User: How can a small helical binder cover a site where leucines, isoleucines and a tryptophan lie among charged side chains? The target is an HNH nuclease domain-containing protein from Pseudomonas.

Target sequence: MAKHSPSIARNQIRRSLMAIIDPYPTADELAMLWKHFSNRCAYCDVEVSKEARDGQVDHIISAALGGKNGVHNHVLACGRCNGDEKRELDWLTFLKQKIPDQAVRDQRQQKIIAWIGDGADQSKLSEVQEEQVAEIIKQALQAFDVAVTAMRELRDQRKVNSASPESNPGDKQPGAERDPKYETGT

Starting 70-residue minibinder: NNDDDDDERSEERMIAYLKQRMRQLLNKLKDDDDDDDDDDDKATKAVKKLMETNSEDLKKLEDRMKKIRQ

A model of the two together, with the target as the first chain:
């Protein structure tokens, strides 16, 4: 996927708008997260360090499945668990695969559930507010999609205009010299 | 002892989490705004599979809670 594709930009618009009403954790909240998990991966219990950049903070429940951006929907995980092994798996399913010993697995689950529970009872958007958020995002994405279509149409018009030298009535393009303003790209 | 109370409290939190998660997954199915009768959406099938898994986990936890309380 191209680095500046409309698909990437569309996702960034959605995420940026969501982050206004559902903000990502502050530095103080991240410090509480690291303390709750004792600088260890919530899944495999390996020690991780901010200085070594081997700890990742990622959503427990993905945004695609309704997860919020608040700190209590995040865990501390090592790169192997989070980036390589879990990826898109549900965290409970991942723990069953990762930790066969039920007593150890229950301990990991309890620590994550306690963290989720520390934030669970407050700060929900109402159904009306959720609908308002969805409508705001929809309108912004629709405006972006319209601009993408318009730009693609201009690109296609430029291809037709620049690719038709034989369409000149005189067999040649005697006036087909390039406008220098096209090449300065504004 | 204090360990037994923590275990019961942890199991209750897990049960509450799974029940809330089931409600969220049901709402996700509604929010897809899909009126198509031919719903073969992979996202819809993944959500339904996760609901089945959560329901199984919930039943196991409720059975364990009965043992803890006995």
């Amino acid at each position: 996927m191209a680095k500046h594709s409309p698909s990437i930009a569309r996702n960034q618009i959605r995420r940026s708008l969501m982050a206004i009403i559902d903000p990502y954790p502050t530095a103080d909240e991240l410090a509480m997260l690291w303390k709750h998990f004792s600088n260890r991966c919530a899944y495999c219990d390996v020690e991780v360090s901010k200085e070594a950049r081997d700890g990742q903070v990622d959503h427990i429940i993905s945004a695609a499945l309704g997860g919020k951006n608040g700190v209590h929907n995040h865990v501390l995980a090592c790169g192997r668990c989070n980036g390589d092994e879990k990826r898109e798996l549900d965290w409970l399913t991942f723990l069953k695969q990762k930790i066969p010993d039920q007593a150890v697995r229950d301990q990991r689950q309890q620590k994550i559930i306690a963290w989720i529970g520390d934030g669970a009872d407050q700060s929900k958007l109402s159904e009306v507010q959720e609908e308002q958020v969805a409508e705001i995002i929809k309108q912004a994405l629709q405006a972006f999609d319209v601009a993408v279509t318009a730009m693609r149409e201009l690109r296609d018009q430029r291809k037709v205009n620049s690719a038709s030298p034989e369409s000149n009535p005189g067999d040649k393009q005697p006036g087909a010299e390039r406008d220098p303003k096209y090449e300065t790209g504004t | 002892n204090n360990d037994d109370d923590d275990d019961e409290r942890s199991e209750e939190r897990m049960i509450a989490y799974l029940k809330q998660r089931m409600r969220q997954l049901l709402n996700k199915l509604k929010d897809d705004d899909d009126d198509d009768d031919d719903d073969d959406d992979k996202a819809t099938k993944a959500v339904k599979k996760l609901m089945e898994t959560n329901s199984e986990d919930l039943k196991k936890l409720e059975d364990r809670m009965k043992k803890i309380r006995q």

Advisor: It has to bury nonpolar surface while giving nearby polar groups partners or access to water. Every structure and outcome here is a prediction, with no binding measurements behind it. Each variant is compared with the incumbent, the best design so far.

User: In the binder's first helix, R13 packs against target I113; in its second, L50 lies against target D90. What does R13→N/L50→I do?

Advisor: It is expected to hurt badly, and no reliable pose emerges. Asparagine's shorter reach or isoleucine's branching near the backbone could be responsible.

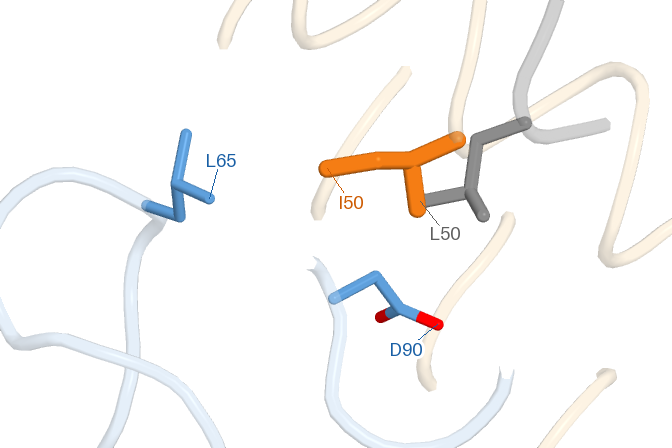
L50→I beside target L65 and D90, with the old side chain gray, the new one orange and target residues blue. Each close-up shows one of several predicted models, with close polar atoms joined by dashes; the text goes by what most predictions agree on, which may be fewer bonds.

User: What about D7→E/R64→S? Binder D7 grazes target Q110, and R64 grazes target Q102.

Advisor: This should also hurt greatly. The binder's placement becomes uncertain, which such marginal contacts do not explain.

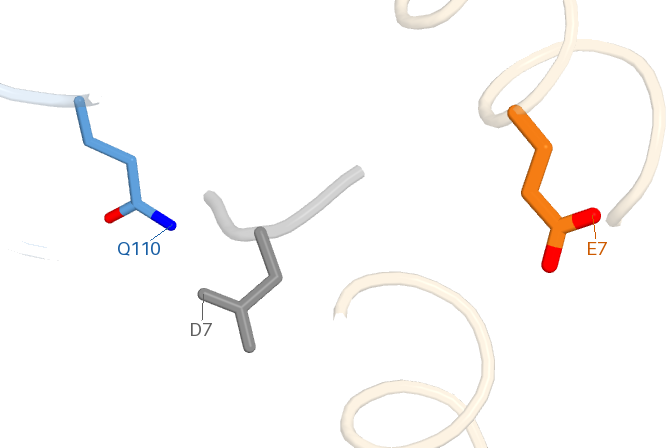
D7→E near target Q110, with the variant overlaid on the incumbent's pose.

User: Binder Q20 has no steady partner, while R21 packs against target I61 and hydrogen-bonds to the target backbone at L65. And Q20→D/R21→N?

Advisor: Expect it to hurt severely, leaving no dependable pose. Asparagine may be too short for arginine's contacts, though the added aspartate could contribute.

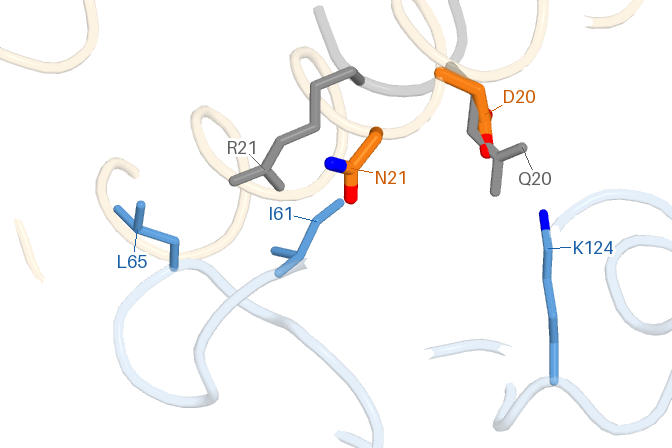
Q20→D/R21→N overlaid on the incumbent's pose, near target I61, L65 and K124.

User: How does D7→M/L50→F fare at the binder positions beside target Q110 and D90?

Advisor: Little difference is expected, so the incumbent stays. M7 has no lasting contact, while F50 still packs against target D90. The pose shifts, letting binder R13 reach target A114, G117 and D118. Position 50 apparently can accommodate a ring.

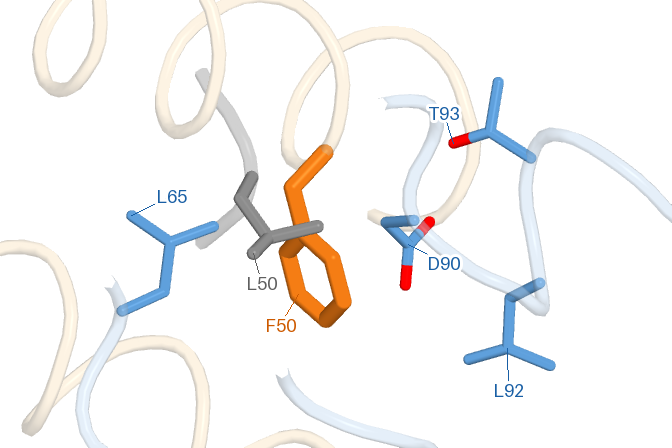
L50→F among target L65, D90, L92 and T93.

User: Binder D32, late in the first helix, and D35, in the following loop, lack steady target contacts. What of D32→L/D35→Q?

Advisor: It is expected to help greatly and becomes the incumbent. L32 has no steady partner, and Q35 only brushes target R14. Elsewhere, binder R21 trades its backbone hydrogen bond for a salt bridge to target D90, and the backbone of binder S10 bonds to target Q110. Binder K28 swaps a hydrogen bond to target A64 for packing on L65, while binder Y17 leaves target I61. The benefit looks indirect, perhaps from easing repulsion within the aspartate-rich stretch.

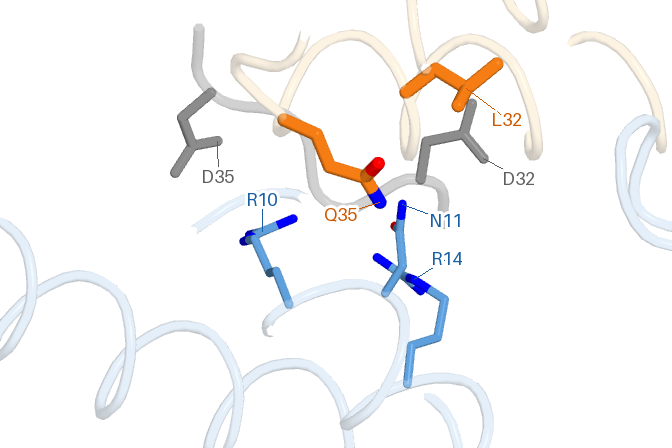
D32→L/D35→Q with target R10, N11 and R14, the old binder overlaid on the new pose.

User: Binder R21 now touches target I61 and D90, while D34 has no steady partner. And R21→Y/D34→M?

Advisor: That is expected to hurt. Y21 packs against target I61, L65 and D90, M34 finds no partner, and the pose shifts. The ring's packing may not compensate for the lost salt bridge.

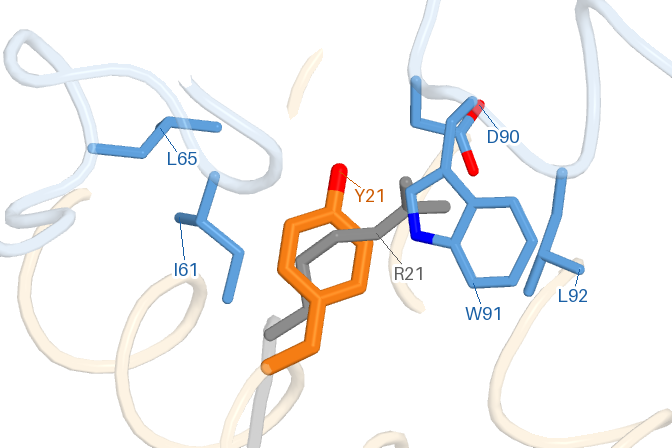
R21→Y among target I61, L65, D90, W91 and L92.

User: Binder loop residue D37 skims target S7, and second-helix T53 skims target T93. What happens with D37→K/T53→S?

Advisor: It should hurt considerably. Neither new residue holds a contact, and binder S10 loses its bond to target Q110. A positive charge may be unwelcome near the target's arginine-rich first helix, but the serine's share is unknown.

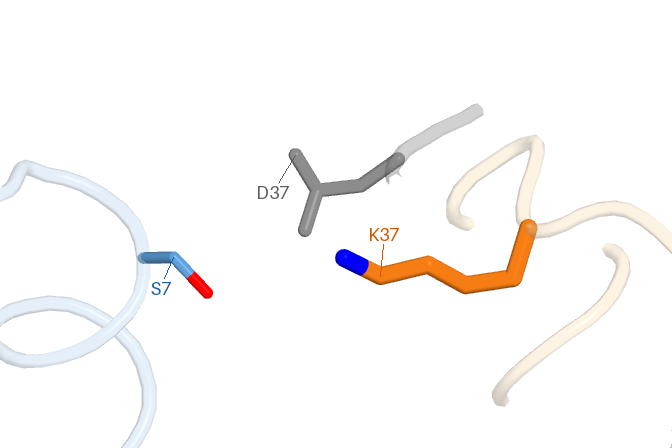
D37→K near target S7, with the old binder overlaid on the new pose.

User: In this incumbent, binder R13 hydrogen-bonds to target Q110, and L50 still rests on target D90. What about R13→M/L50→D?

Advisor: The pair is expected to hurt a great deal. The pose shifts, M13 packs against target I113 and G117, and D50 has no stable contact. Methionine cannot reproduce arginine's hydrogen bond, and target D90 probably repels the new aspartate.

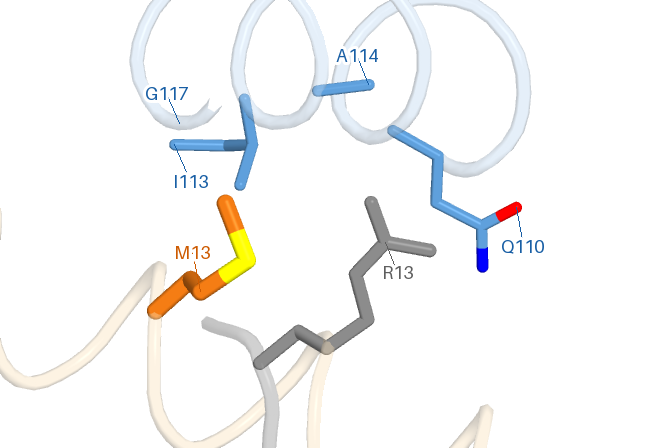
R13→M beside target Q110, I113, A114 and G117.

User: And R13→S/L50→M, altering those same contacts with target Q110 and D90?

Advisor: Again it should hurt sharply, with no convincing pose. Methionine stays hydrophobic, which casts suspicion on the short serine without isolating it.

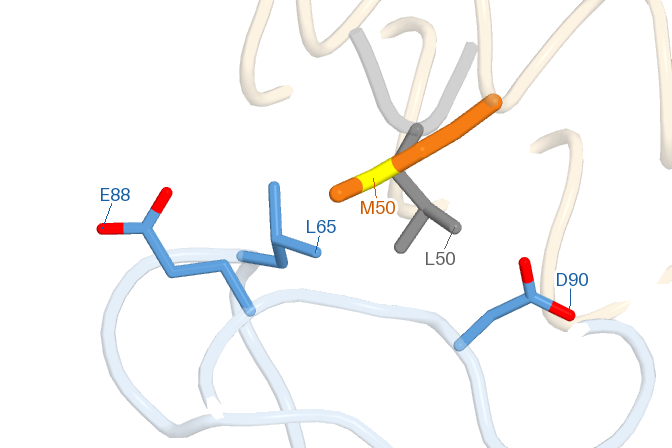
L50→M near target L65, E88 and D90.

User: R13→V/R21→A replaces the binder arginines that meet target Q110, I61 and D90. What follows?

Advisor: It is expected to hurt heavily. The model cannot place the binder reliably, plausibly because both side chains lose their reach and polar ends.

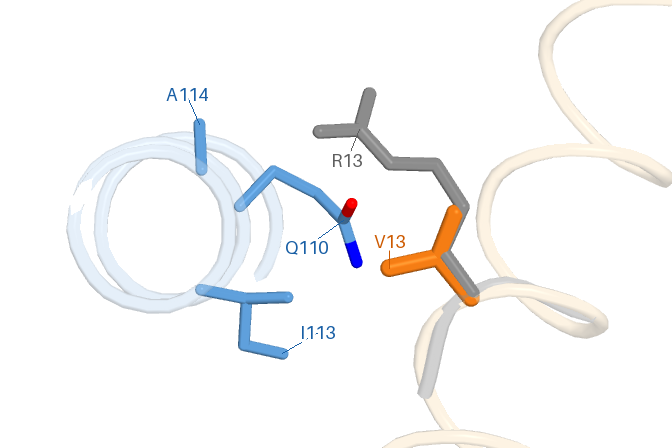
R13→V overlaid on the incumbent's pose, beside target Q110, I113 and A114.

User: Binder D31 has no regular partner, while second-helix D57 forms a salt bridge with target K96. How does D31→Q/D57→G do?

Advisor: Expect this to hurt substantially, with no settled pose. Glycine removes the bridge and may loosen the helix.

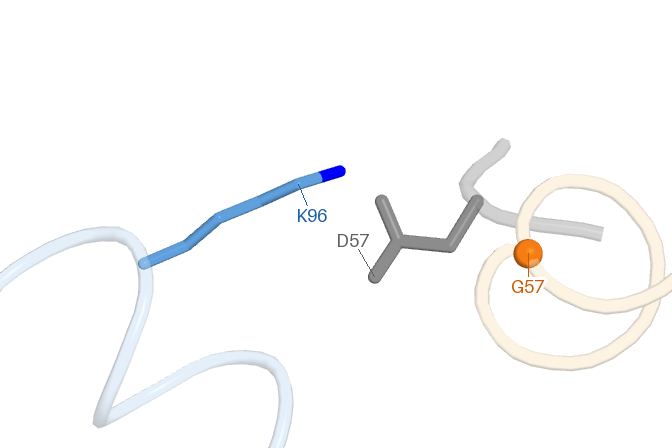
D57→G opposite target K96.

User: What about Q35→M/L50→G, where the binder brushes target R14 and packs against target D90?

Advisor: It should hurt badly, leaving the placement unresolved. Glycine offers no side chain for packing and favors helices poorly, though the loop substitution may matter too.

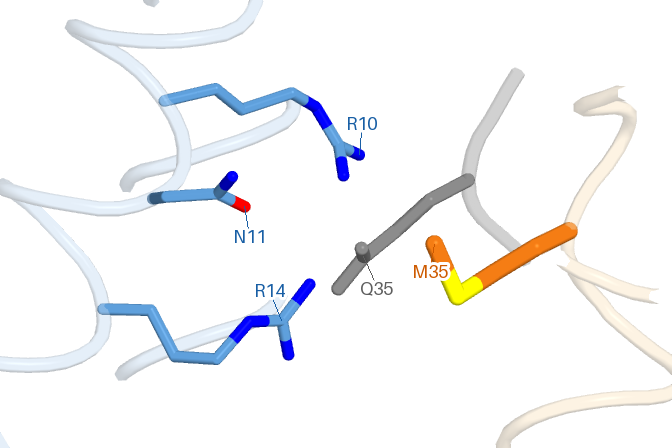
Q35→M near target R10, N11 and R14.

User: Binder L25 lightly touches target L65, as D37 does target S7. And L25→V/D37→H?

Advisor: These are expected to hurt greatly, and no trustworthy pose results. The light contacts explain little; valine's weaker helix preference or the lost negative charge might be involved.

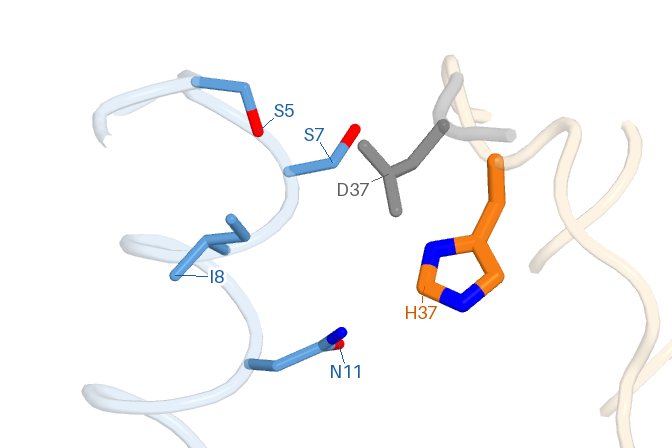
D37→H overlaid on the incumbent's pose, near target S5, S7, I8 and N11.

User: Neither binder D34 nor loop residue D39 steadily touches the target. What does D34→S/D39→N do?

Advisor: The expected effect is negligible, and the incumbent stands. Neither replacement finds a partner. Removing negative charge from this stretch evidently does not suffice for a predicted gain.

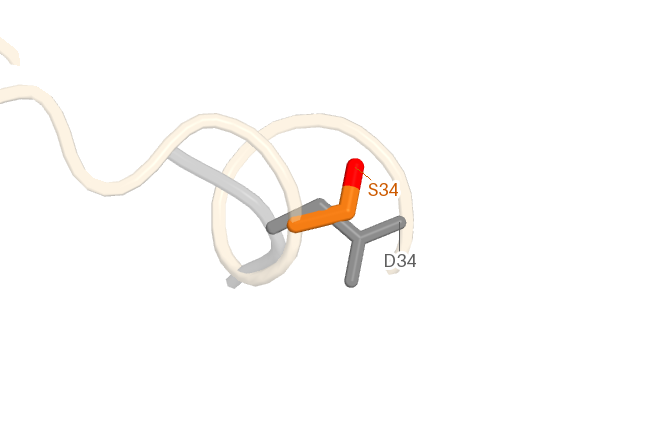
D34→S, with the old binder overlaid on the new pose and no target residue close enough to draw.

User: Binder L18 grazes target L92, and R21 meets target I61 and D90. What of L18→P/R21→Q?

Advisor: Together they should hurt severely. There is no credible pose, perhaps because proline disrupts the contacting helix while glutamine forfeits the salt bridge.

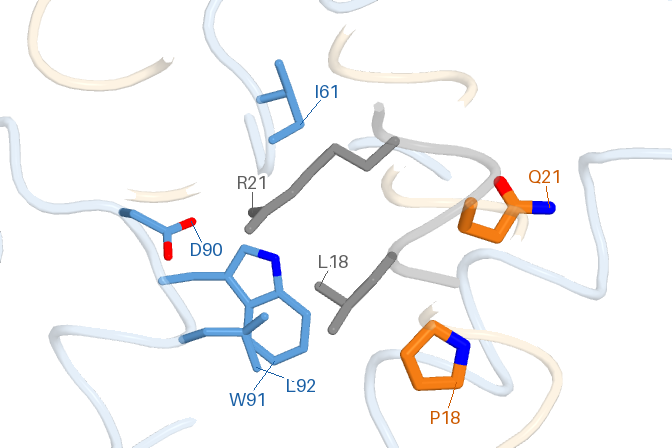
L18→P/R21→Q overlaid on the incumbent's pose, near target I61, D90, W91 and L92.

User: And R13→E/R21→K, at the binder's hydrogen bond to target Q110 and salt bridge to target D90?

Advisor: This is expected to hurt markedly, again without a reliable pose. Lysine keeps its position positive, so the charge reversal at 13 or the loss of arginine's shape at 21 may be responsible.

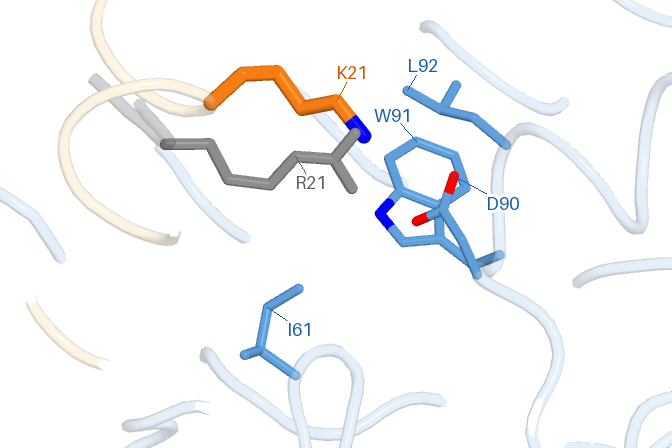
R21→K overlaid on the incumbent's pose, near target I61, D90, W91 and L92.

User: In the binder's first helix, N27 has no steady partner and K28 packs against target L65 and G66. How about N27→K/K28→H?

Advisor: It is expected to help, giving a new incumbent. K27 forms a salt bridge with target E130. H28 keeps the packing and hydrogen-bonds to the target backbone at A64 and G66. In the binder's loop, Q35 now hydrogen-bonds to target R14 and D37 pairs with target R10. Better polar matching probably explains the gain, though neither substitution can be credited alone.

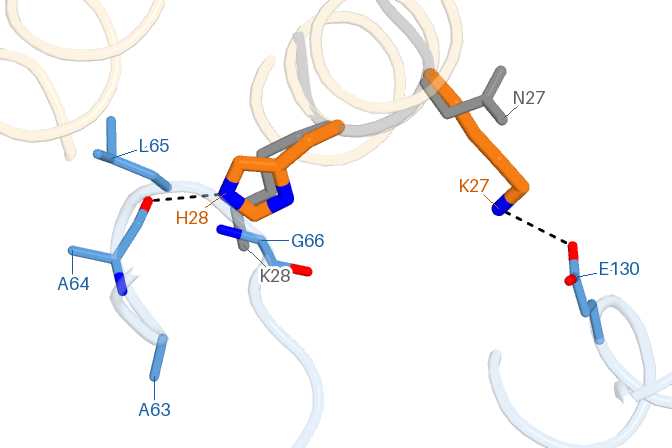
N27→K/K28→H with target A63, A64, L65, G66 and E130, the old binder overlaid on the new pose.

User: Binder S10 packs against target Q110 and bonds to it through its own backbone, while D57 pairs with target K96. What does S10→F/D57→H do?

Advisor: Expect it to hurt. F10 packs against target D106, Q109 and Q110, while H57 hydrogen-bonds to target D90 and touches L92. The salt bridge is gone, and binder K60 sits close to the like-charged target K96, which may outweigh the added packing.

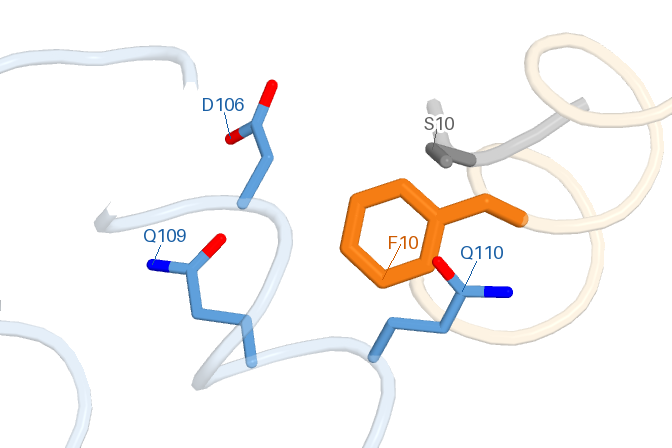
S10→F against target D106, Q109 and Q110.

User: Which design comes out best?

Advisor: The one carrying N27→K/K28→H/D32→L/D35→Q. It has a confidently modelled interface, and its predicted improvement over the start is large.

Final sequence: NNDDDDDERSEERMIAYLKQRMRQLLKHLKDLDDQDDDDDDKATKAVKKLMETNSEDLKKLEDRMKKIRQ

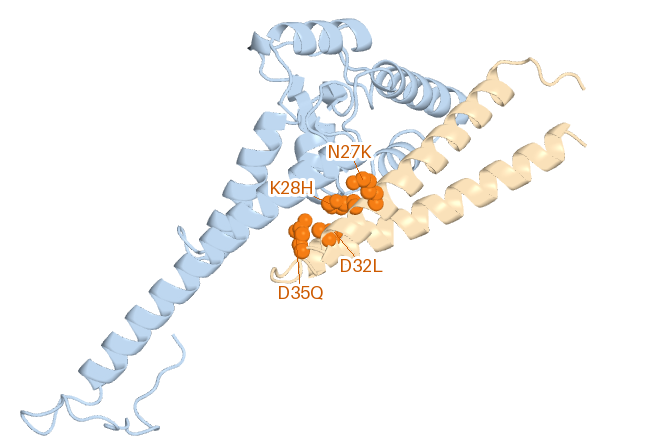
The final complex, with the target pale blue, the binder pale orange and side chains that differ from the start as orange spheres.

User: What does this target want from a binder?

Advisor: The predictions favor a nonpolar center ringed by matched polar groups. Binder M14 and Y17 cover target L92 and I113, with the tyrosine also touching target I116 and hydrogen-bonding to target W91. Binder V47 packs against target L65. These residues were never varied, so their importance is inferred from contacts.

Around them, the predictions favor binder S10 and R13 against target Q110, arginine at 21 for target D90, lysine at 27 for target E130, and histidine at 28 for the target backbone at A64 and G66. Binder Q35 suits target R14, and aspartates at binder 37 and 57 suit target R10 and K96. Binder position 50 appears to accept leucine or phenylalanine, and leucine at 32 belongs to the favored design despite lacking a steady contact.

They argue against replacing binder R13, R21, D37 or D57, putting an acid beside target D90, or placing glycine or proline in the helices. Because the substitutions come in pairs, each single-position preference remains an inference.